# Side-chain replacements in a minibinder against UPF0260 protein BT_1617

The target is UPF0260 protein BT_1617, from Pseudomonadota.

Target sequence: MSGELPFWKVKKLEELSFSEWESLCDGCGRCCLHKVEDDDTGDLYATSIACRLLDGETCQCRDYVHRKSIVPDCISLDITTVKTARWLPESCAYKLIHEGKDLPWWHPLVSGDYQTVHKVHISARGYIEIYEDELSSEEDYLTHITGLLCESQ

Starting binder sequence: QRLPRYLVRRLARDEDGRFAWIVIILEMNPDGTWRSAYAIVRPDGTARPAPNSGDPALLADFRRRRAAR

Predicted complex (target, then binder):
Amino acid sequence: MSGELPFWKVKKLEELSFSEWESLCDGCGRCCLHKVEDDDTGDLYATSIACRLLDGETCQCRDYVHRKSIVPDCISLDITTVKTARWLPESCAYKLIHEGKDLPWWHPLVSGDYQTVHKVHISARGYIEIYEDELSSEEDYLTHITGLLCESQ
Amino acid sequence: QRLPRYLVRRLARDEDGRFAWIVIILEMNPDGTWRSAYAIVRPDGTARPAPNSGDPALLADFRRRRAAR
């Protein structure tokens, strides 16, 4: 019975309501970890360096009380950006659905539990070595590379 | 001949409240030290100087390469 299928199995990203769109975020926080691109090759590397506003336990953006233009949801993306953003982790729900893939079992919409993304070690929780404002120099970004995220194509 | 250059992207909001990247451009000098420049890059790929934008030649080269894309 096709009307009984979850929305992410039958709808494209362009067809989602606001509520459906917002519910797709798995809360992993990885988009708020810095990335390093080799400017010669275009290869993209992940790091363990967090944006200063990323909460390392909840993996959500902290309150920006002294930054009037900032909202807690730092990973709110539009459809155009999702289609081309190489910096999104392979596990990002927006990327998965754009690619016609299903949500993994640990996604809150599937598991019914907002903690499973952390328990399976997908999220940034426990993987932040340093915050951007604790670095001594800009080249220190290169010392916290954790691996290749995406080859150029 | 070209020395290593890396880009560090930080997700931020521009002065209009829209998503943008603050991009730190890092390039090694011949003596092994690093120079840096800073740009604001929008999702459409356009780049402009950040406040206090660092090395002007490095920034200009970064912007030129992106405009050619």
């Amino acid at each position: 019975m096709s009307g009984e299928l979850p929305f992410w199995k039958v709808k494209k990203l362009e067809e989602l309501s606001f509520s459906e769109w917002e519910s797709l975020c798995d809360g992993c926080g990885r988009c708020c970890l810095h990335k390093v691109e080799d400017d010669d090759t275009g290869d993209l590397y992940a790091t363990s360096i967090a944006c200063r506003l990323l909460d390392g336990e909840t993996c959500q953006c902290r309150d920006y009380v002294h930054r009037k233009s900032i909202v807690p949801d730092c990973i709110s993306l539009d459809i155009t950006t999702v289609k081309t953003a190489r910096w999104l982790p392979e596990s990002c729900a927006y990327k998965l659905i754009h690619e016609g893939k299903d949500l993994p079992w640990w996604h809150p919409l599937v598991s019914g539990d907002y903690q499973t993304v952390h328990k399976v070690h997908i999220s940034a929780r426990g993987y932040i070595e340093i915050y951007e404002d604790e670095l001594s120099s800009e080249e220190d970004y290169l010392t916290h590379i954790t691996g290749l995220l995406c080859e150029s194509q | 001949q070209r020395l290593p250059r890396y880009l560090v992207r930080r997700l931020a909001r521009d002065e209009d409240g829209r998503f943008a990247w603050i991009v730190i451009i890092l390039e090694m000098n011949p003596d092994g030290t690093w120079r840096s420049a800073y740009a604001i890059v929008r999702p459409d790929g356009t780049a402009r100087p950040a406040p206090n934008s660092g090395d002007p030649a490095l920034l200009a080269d970064f912007r030129r390469r992106r405009a050619a894309r």

All structures and binding effects described here are computed predictions, and none has been measured.

## 1. Positions 8 and 26

The first candidate changes V to Q at position 8 and L to M at position 26. In the starting binder, first-strand V8 contacts target Y141, and second-strand L26 contacts target E138, E139 and L142. All told, the candidate is predicted to bind far more weakly. It has no reliable placement, though polar glutamine may suit the aromatic contact poorly. The start remains the template, the best design so far.

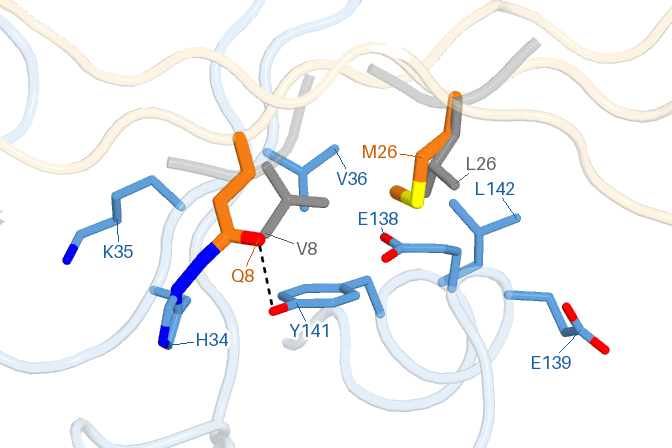
Replacements at positions 8 and 26 near target Y141 and L142, with old side chains gray, new ones orange and target residues blue. Only one of the repeated predictions is pictured each time, with dashes for its possible hydrogen bonds; the description keeps to bonds found in a majority of the models.

## 2. Positions 26 and 38

L to K at position 26 accompanies Y to K at position 38, on the third strand. Both original residues lie against target E138. The predicted result is poorer binding, with no dependable arrangement of the complex. Positive charge near this acidic helix apparently cannot make up for the original packing.

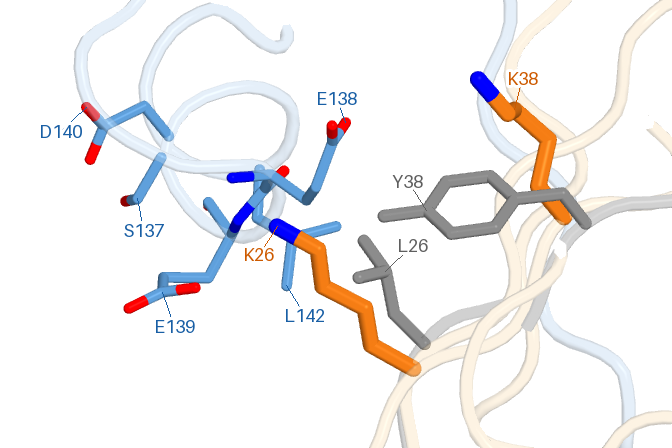
Lysine replacements at positions 26 and 38, overlaid on the template's pose, near target E138, E139 and L142.

## 3. Positions 10 and 24

R to A at position 10 shortens a residue touching target H34 and E132, while I to F at position 24 enlarges one touching target E138 and Y141. For this binder, the pair is expected to hinder binding. The new contacts are uncertain, and either lost reach or added bulk could be responsible.

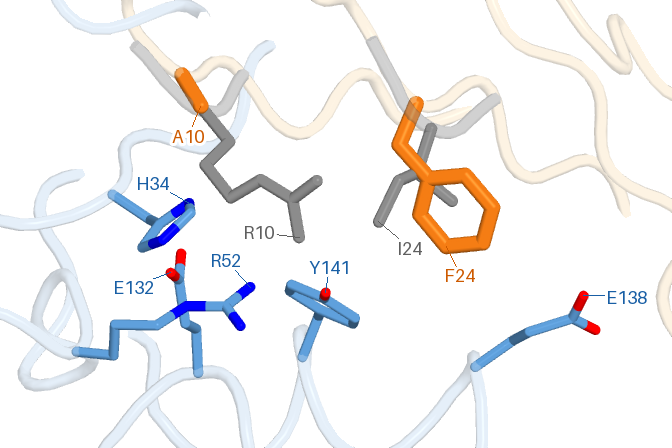
Replacements at positions 10 and 24 near target H34, E132, E138 and Y141.

## 4. Positions 8 and 19

V to M at position 8, beside target Y141, joins F to Y at position 19, where the second strand meets target C74 and I75. The candidate's predicted affinity sinks below the template's. Without a trustworthy model of the complex, the cause stays unclear.

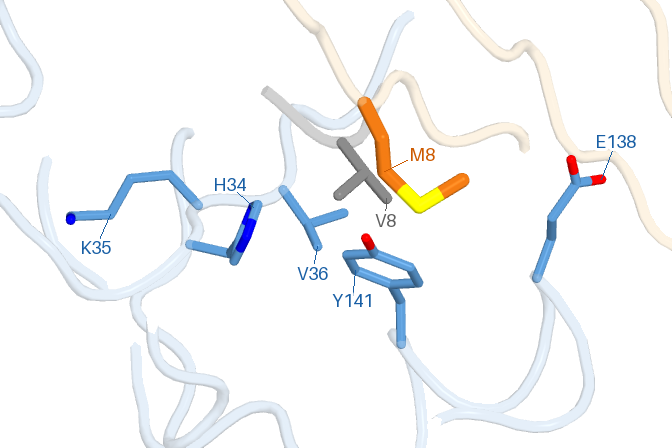
V to M at position 8 near target H34, V36 and Y141.

## 5. Positions 11 and 24

This candidate combines L to P at position 11, which grazes target C74, with I to M at position 24, against target E138 and Y141. In summary, the predicted change is neutral, and the template stays. Methionine keeps both partners, proline meets target I75, and binder S36 gains a hydrogen bond to target E138. Position 24 seems to tolerate a flexible nonpolar chain.

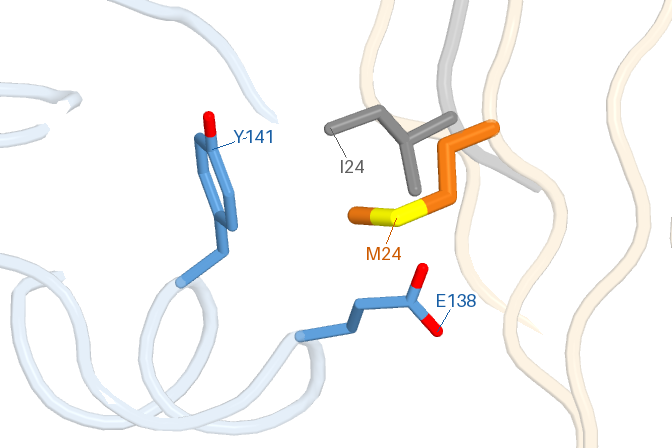
I to M at position 24 beside target E138 and Y141.

## 6. Positions 21 and 22

The second strand receives W to F at position 21 and I to L at position 22. The tryptophan rests on target W87, whereas the isoleucine has no lasting target partner. Under these replacements, computed affinity moves upward, and both enter the template. Binder F21 still meets target W87 and binder L22 gains no partner, so their contacts do not explain the gain.

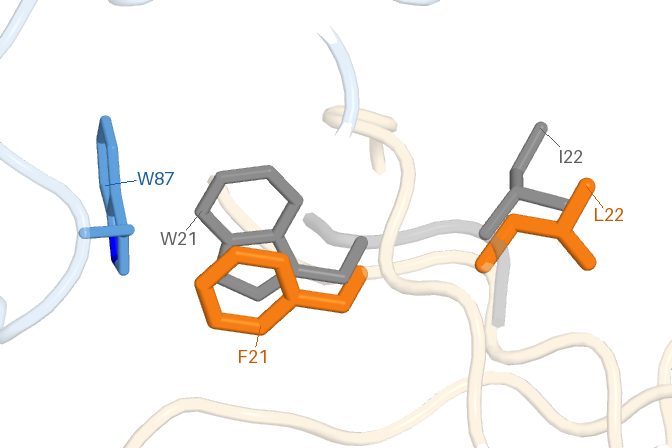
W to F at position 21 and I to L at position 22, with target W87.

## 7. Position 20

A to R at position 20 alters a second-strand residue that only brushes target I75. All told, the candidate is predicted to bind far more weakly. It cannot be placed reliably, but a long, charged chain may disturb the binder's sheet or its approach to the target.

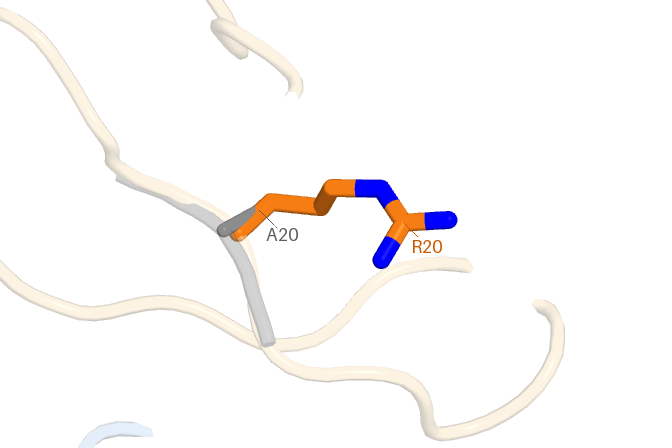
A to R at position 20, overlaid on the template's pose, with no target residue near enough to draw.

## 8. Position 11

L to P at position 11 now appears alone. In the current template, this first-strand leucine contacts target I75 and W87. The predicted result is better binding, and proline is carried forward. It merely skims target D73, so the benefit may come from restricting the backbone rather than from direct contact.

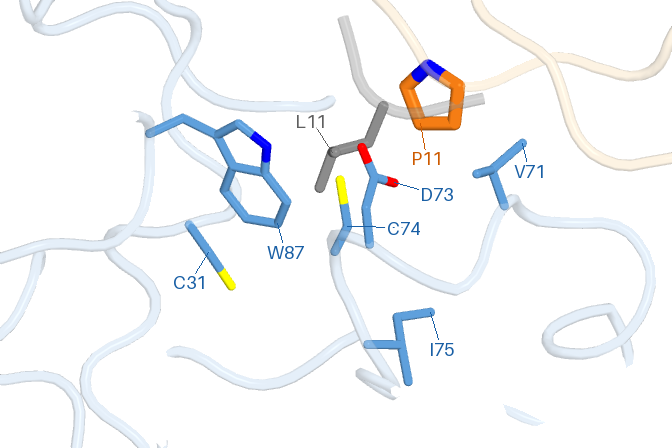
L to P at position 11 near target D73, I75 and W87.

## 9. Positions 6 and 38

Y to I at position 6 removes a ring lying against target V36, D38 and L142. Y to R at position 38 removes another, hydrogen-bonded to target E138. For this binder, the pair is expected to hinder binding severely. No reliable complex emerges, though lost aromatic packing is a plausible cause.

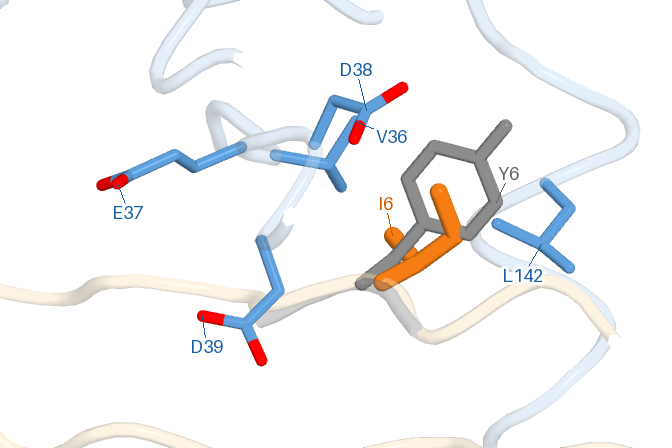
Y to I at position 6 near target V36, D38 and L142.

## 10. Positions 5 and 62

R to N at position 5 comes with F to R at position 62. The original arginine holds target D39 through a backbone hydrogen bond and a salt bridge, while the helical phenylalanine scarcely reaches it. Predicted affinity sinks far below the template's, and the geometry is unresolved. Losing the bridge or unsettling the binder's helix could contribute.

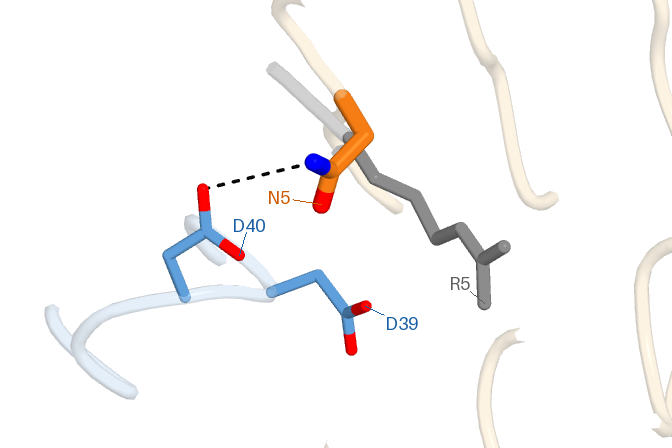
R to N at position 5 near target D39 and D40.

## 11. Positions 10 and 26

R to G at position 10 removes a side chain that touches target H34 and pairs with target E132. L to V at position 26 shortens one against target E138, E139 and L142. In summary, the prediction is a large setback. The new contacts are unknown, but both replacements plausibly sacrifice interface surface.

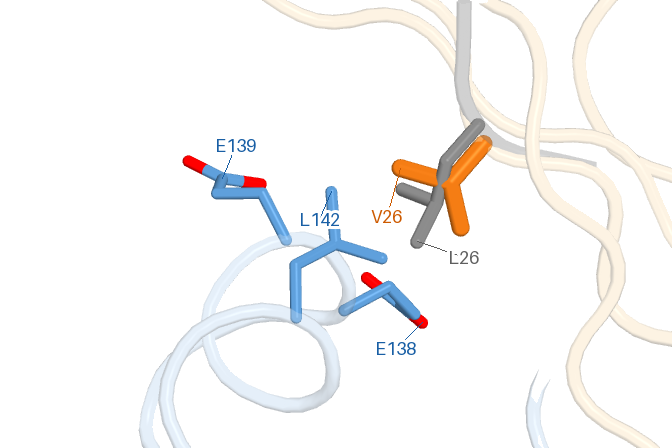
L to V at position 26 near target E138, E139 and L142.

## 12. Position 21

F to L at position 21 replaces a ring that has no persistent target contact in this template. Under this replacement, computed affinity moves downward. Leucine likewise finds no partner, leaving the loss unexplained by contacts.

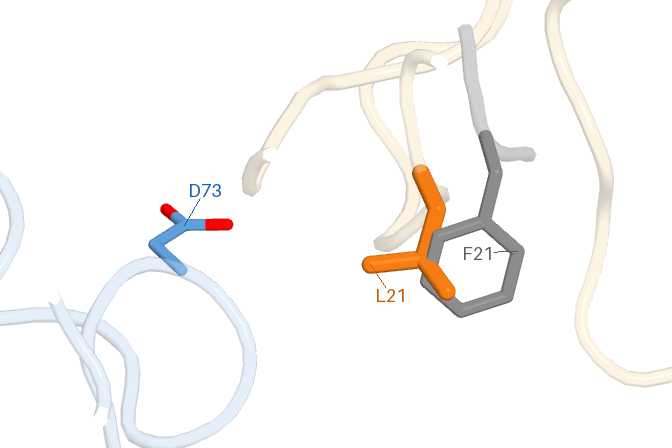
F to L at position 21, with target D73.

## 13. Positions 6 and 19

Y to K at position 6 is paired with F to I at position 19. The tyrosine contacts target V36, D38 and L142, and the phenylalanine now meets target P72. All told, the candidate is predicted to bind far more weakly. Lysine keeps the tyrosine's neighbors and adds a salt bridge to target D38, while isoleucine loses steady contact. The charge pair apparently cannot offset losing one or both rings.

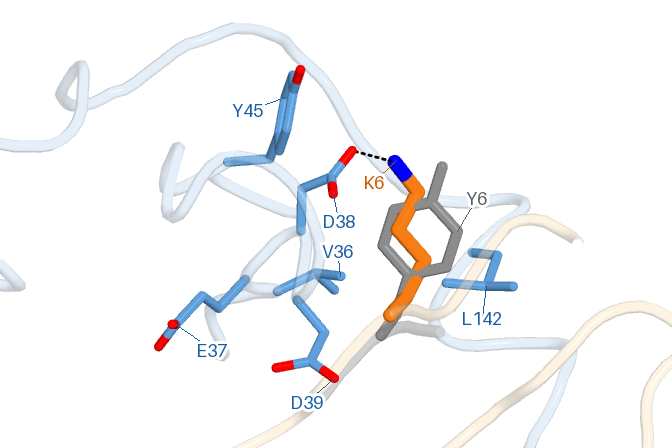
Y to K at position 6 near target V36, D38 and L142.

## 14. Position 38

Y to R at position 38 is made alone, replacing the ring that leans on and hydrogen-bonds to target E138. The predicted result is poorer binding. Arginine forms a salt bridge with that glutamate, and binder S36 gains a hydrogen bond to it, but here these may be worth less than the ring's packing.

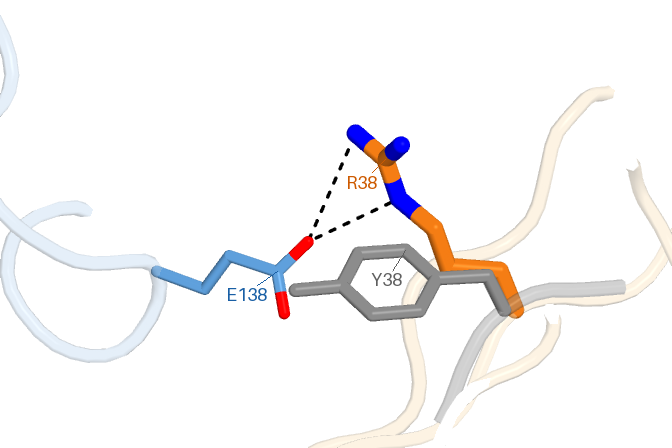
Y to R at position 38 beside target E138.

## 15. Positions 9 and 38

R to M at position 9 removes a salt bridge to target E37, alongside Y to R at position 38, facing target E138. For this binder, the pair is expected to help binding, and both enter the template.

Methionine lies against target K35 and L44 and makes a backbone hydrogen bond with that lysine, while binder R38 pairs with target E138. Binder V8 gains target H34 and V36 as neighbors, and binder R10 gains target C51. Since the position 38 replacement alone weakens predicted binding on the same template, methionine probably supplies the benefit, perhaps by letting the binder and target strands pair further.

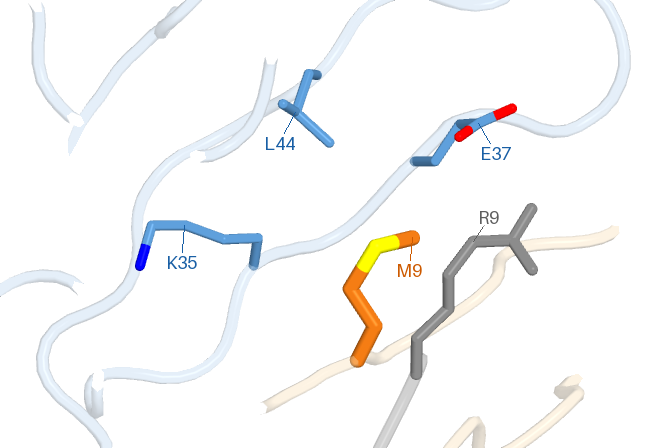
R to M at position 9 near target K35, E37 and L44.

## 16. Positions 19 and 38

F to Y at position 19 modifies a ring now against target T81 and W87, and R to H at position 38 replaces the salt-bridge partner of target E138. Predicted affinity sinks below the template's. Tyrosine shifts to target I75, histidine hydrogen-bonds to the glutamate, and binder V8 and M9 lose packing against target H34, K35 and V36. A looser first strand may explain the decline.

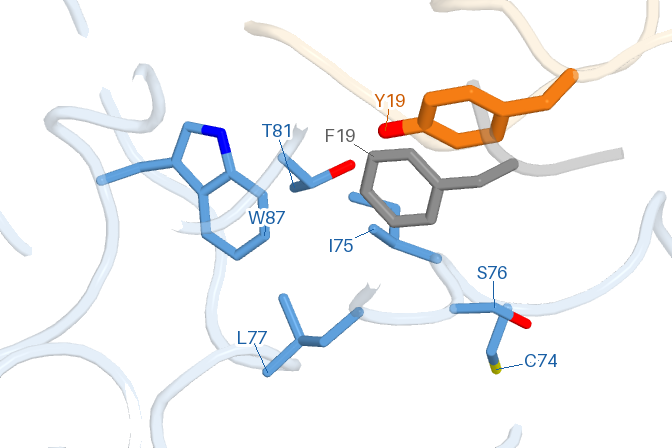
F to Y at position 19 near target I75, T81 and W87.

## 17. Positions 13 and 36

R to K at position 13, which grazes target D73, accompanies S to H at position 36, which hydrogen-bonds to target E138. In summary, the prediction is a large setback. Lysine makes only glancing contacts, histidine bonds to target E139 instead, and binder V8 and M9 again lose packing. The bulkier histidine may displace the sheet, although its effect is not isolated.

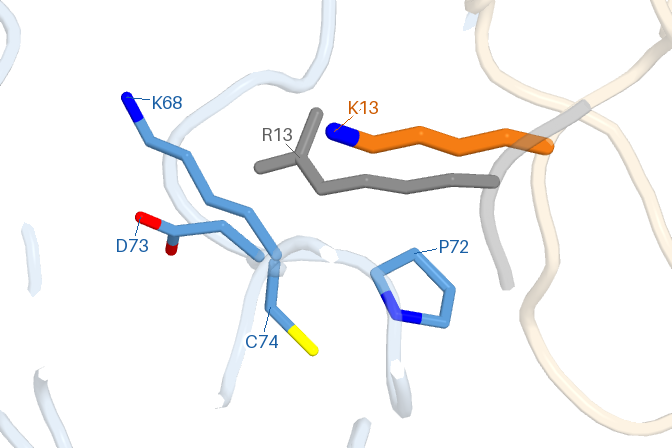
R to K at position 13 near target K68, P72 and D73.

## 18. Positions 9 and 19

M to K at position 9 alters the contact with target K35 and L44, and F to M at position 19 that with target T81 and W87. Under these replacements, computed affinity moves sharply downward. Lysine pairs with target E37, as arginine does earlier, and the backbone bond to target K35 disappears. Binder M19 only brushes target I75. A positive residue at position 9 may draw the strand away from its closer fit, though the lost ring could also matter.

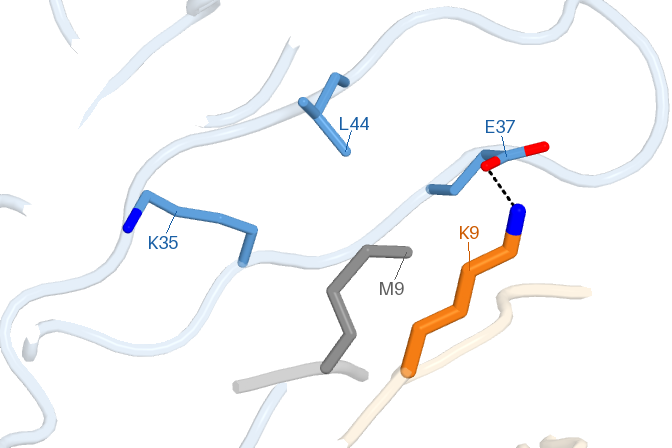
M to K at position 9 near target K35, E37 and L44.

## 19. Positions 7 and 21

L to F at position 7 joins F to L at position 21. The original leucine touches target E37 and D39, with a backbone hydrogen bond to the former, and the original phenylalanine meets target W87. All told, the candidate is predicted to bind more strongly, and both replacements are kept. These contacts persist, although binder R5 loses its salt bridge to target D39. The broader ring at position 7 may be responsible, since leucine at position 21 is unfavorable in candidate 12, but the templates differ.

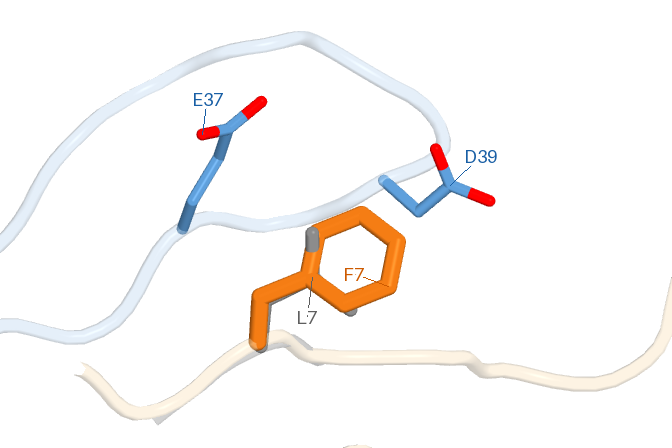
L to F at position 7 beside target E37 and D39.

## The final design and the target's preferences

Candidate 19 is the best overall and is predicted to bind far better than the start. It carries F7, M9, P11, L21, L22 and R38.

Final binder sequence: QRLPRYFVMRPARDEDGRFALLVIILEMNPDGTWRSARAIVRPDGTARPAPNSGDPALLADFRRRRAAR

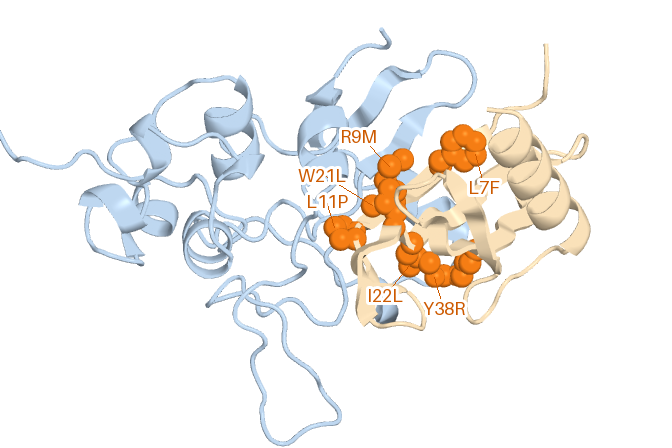
The final complex, with the target pale blue, the binder pale orange and side chains that differ from the start as orange spheres.

The predictions favor a first strand whose backbone pairs with target D39, E37 and K35 through binder positions 5, 7 and 9. Along it, they favor aromatic residues at 6 and probably 7, valine at 8, uncharged methionine at 9, arginine at 10 facing target E132, and proline at 11.

Nonpolar binder residues flank this strand, with F19 and L21 against target W87, and I24, L26 and W34 around target Y141 and L142. Binder S36 and R38 engage target E138, although that arginine is favored only alongside M9, and binder R65 pairs with target D39.

The predictions discourage adding positive charge merely because the site is acidic. Candidates with lysine at 6, 9, 26 or 38, or arginine at 20 or 62, all fare worse, as do those replacing binder V8, F19 or L26. Most of these replacements come in pairs, so their individual costs remain uncertain.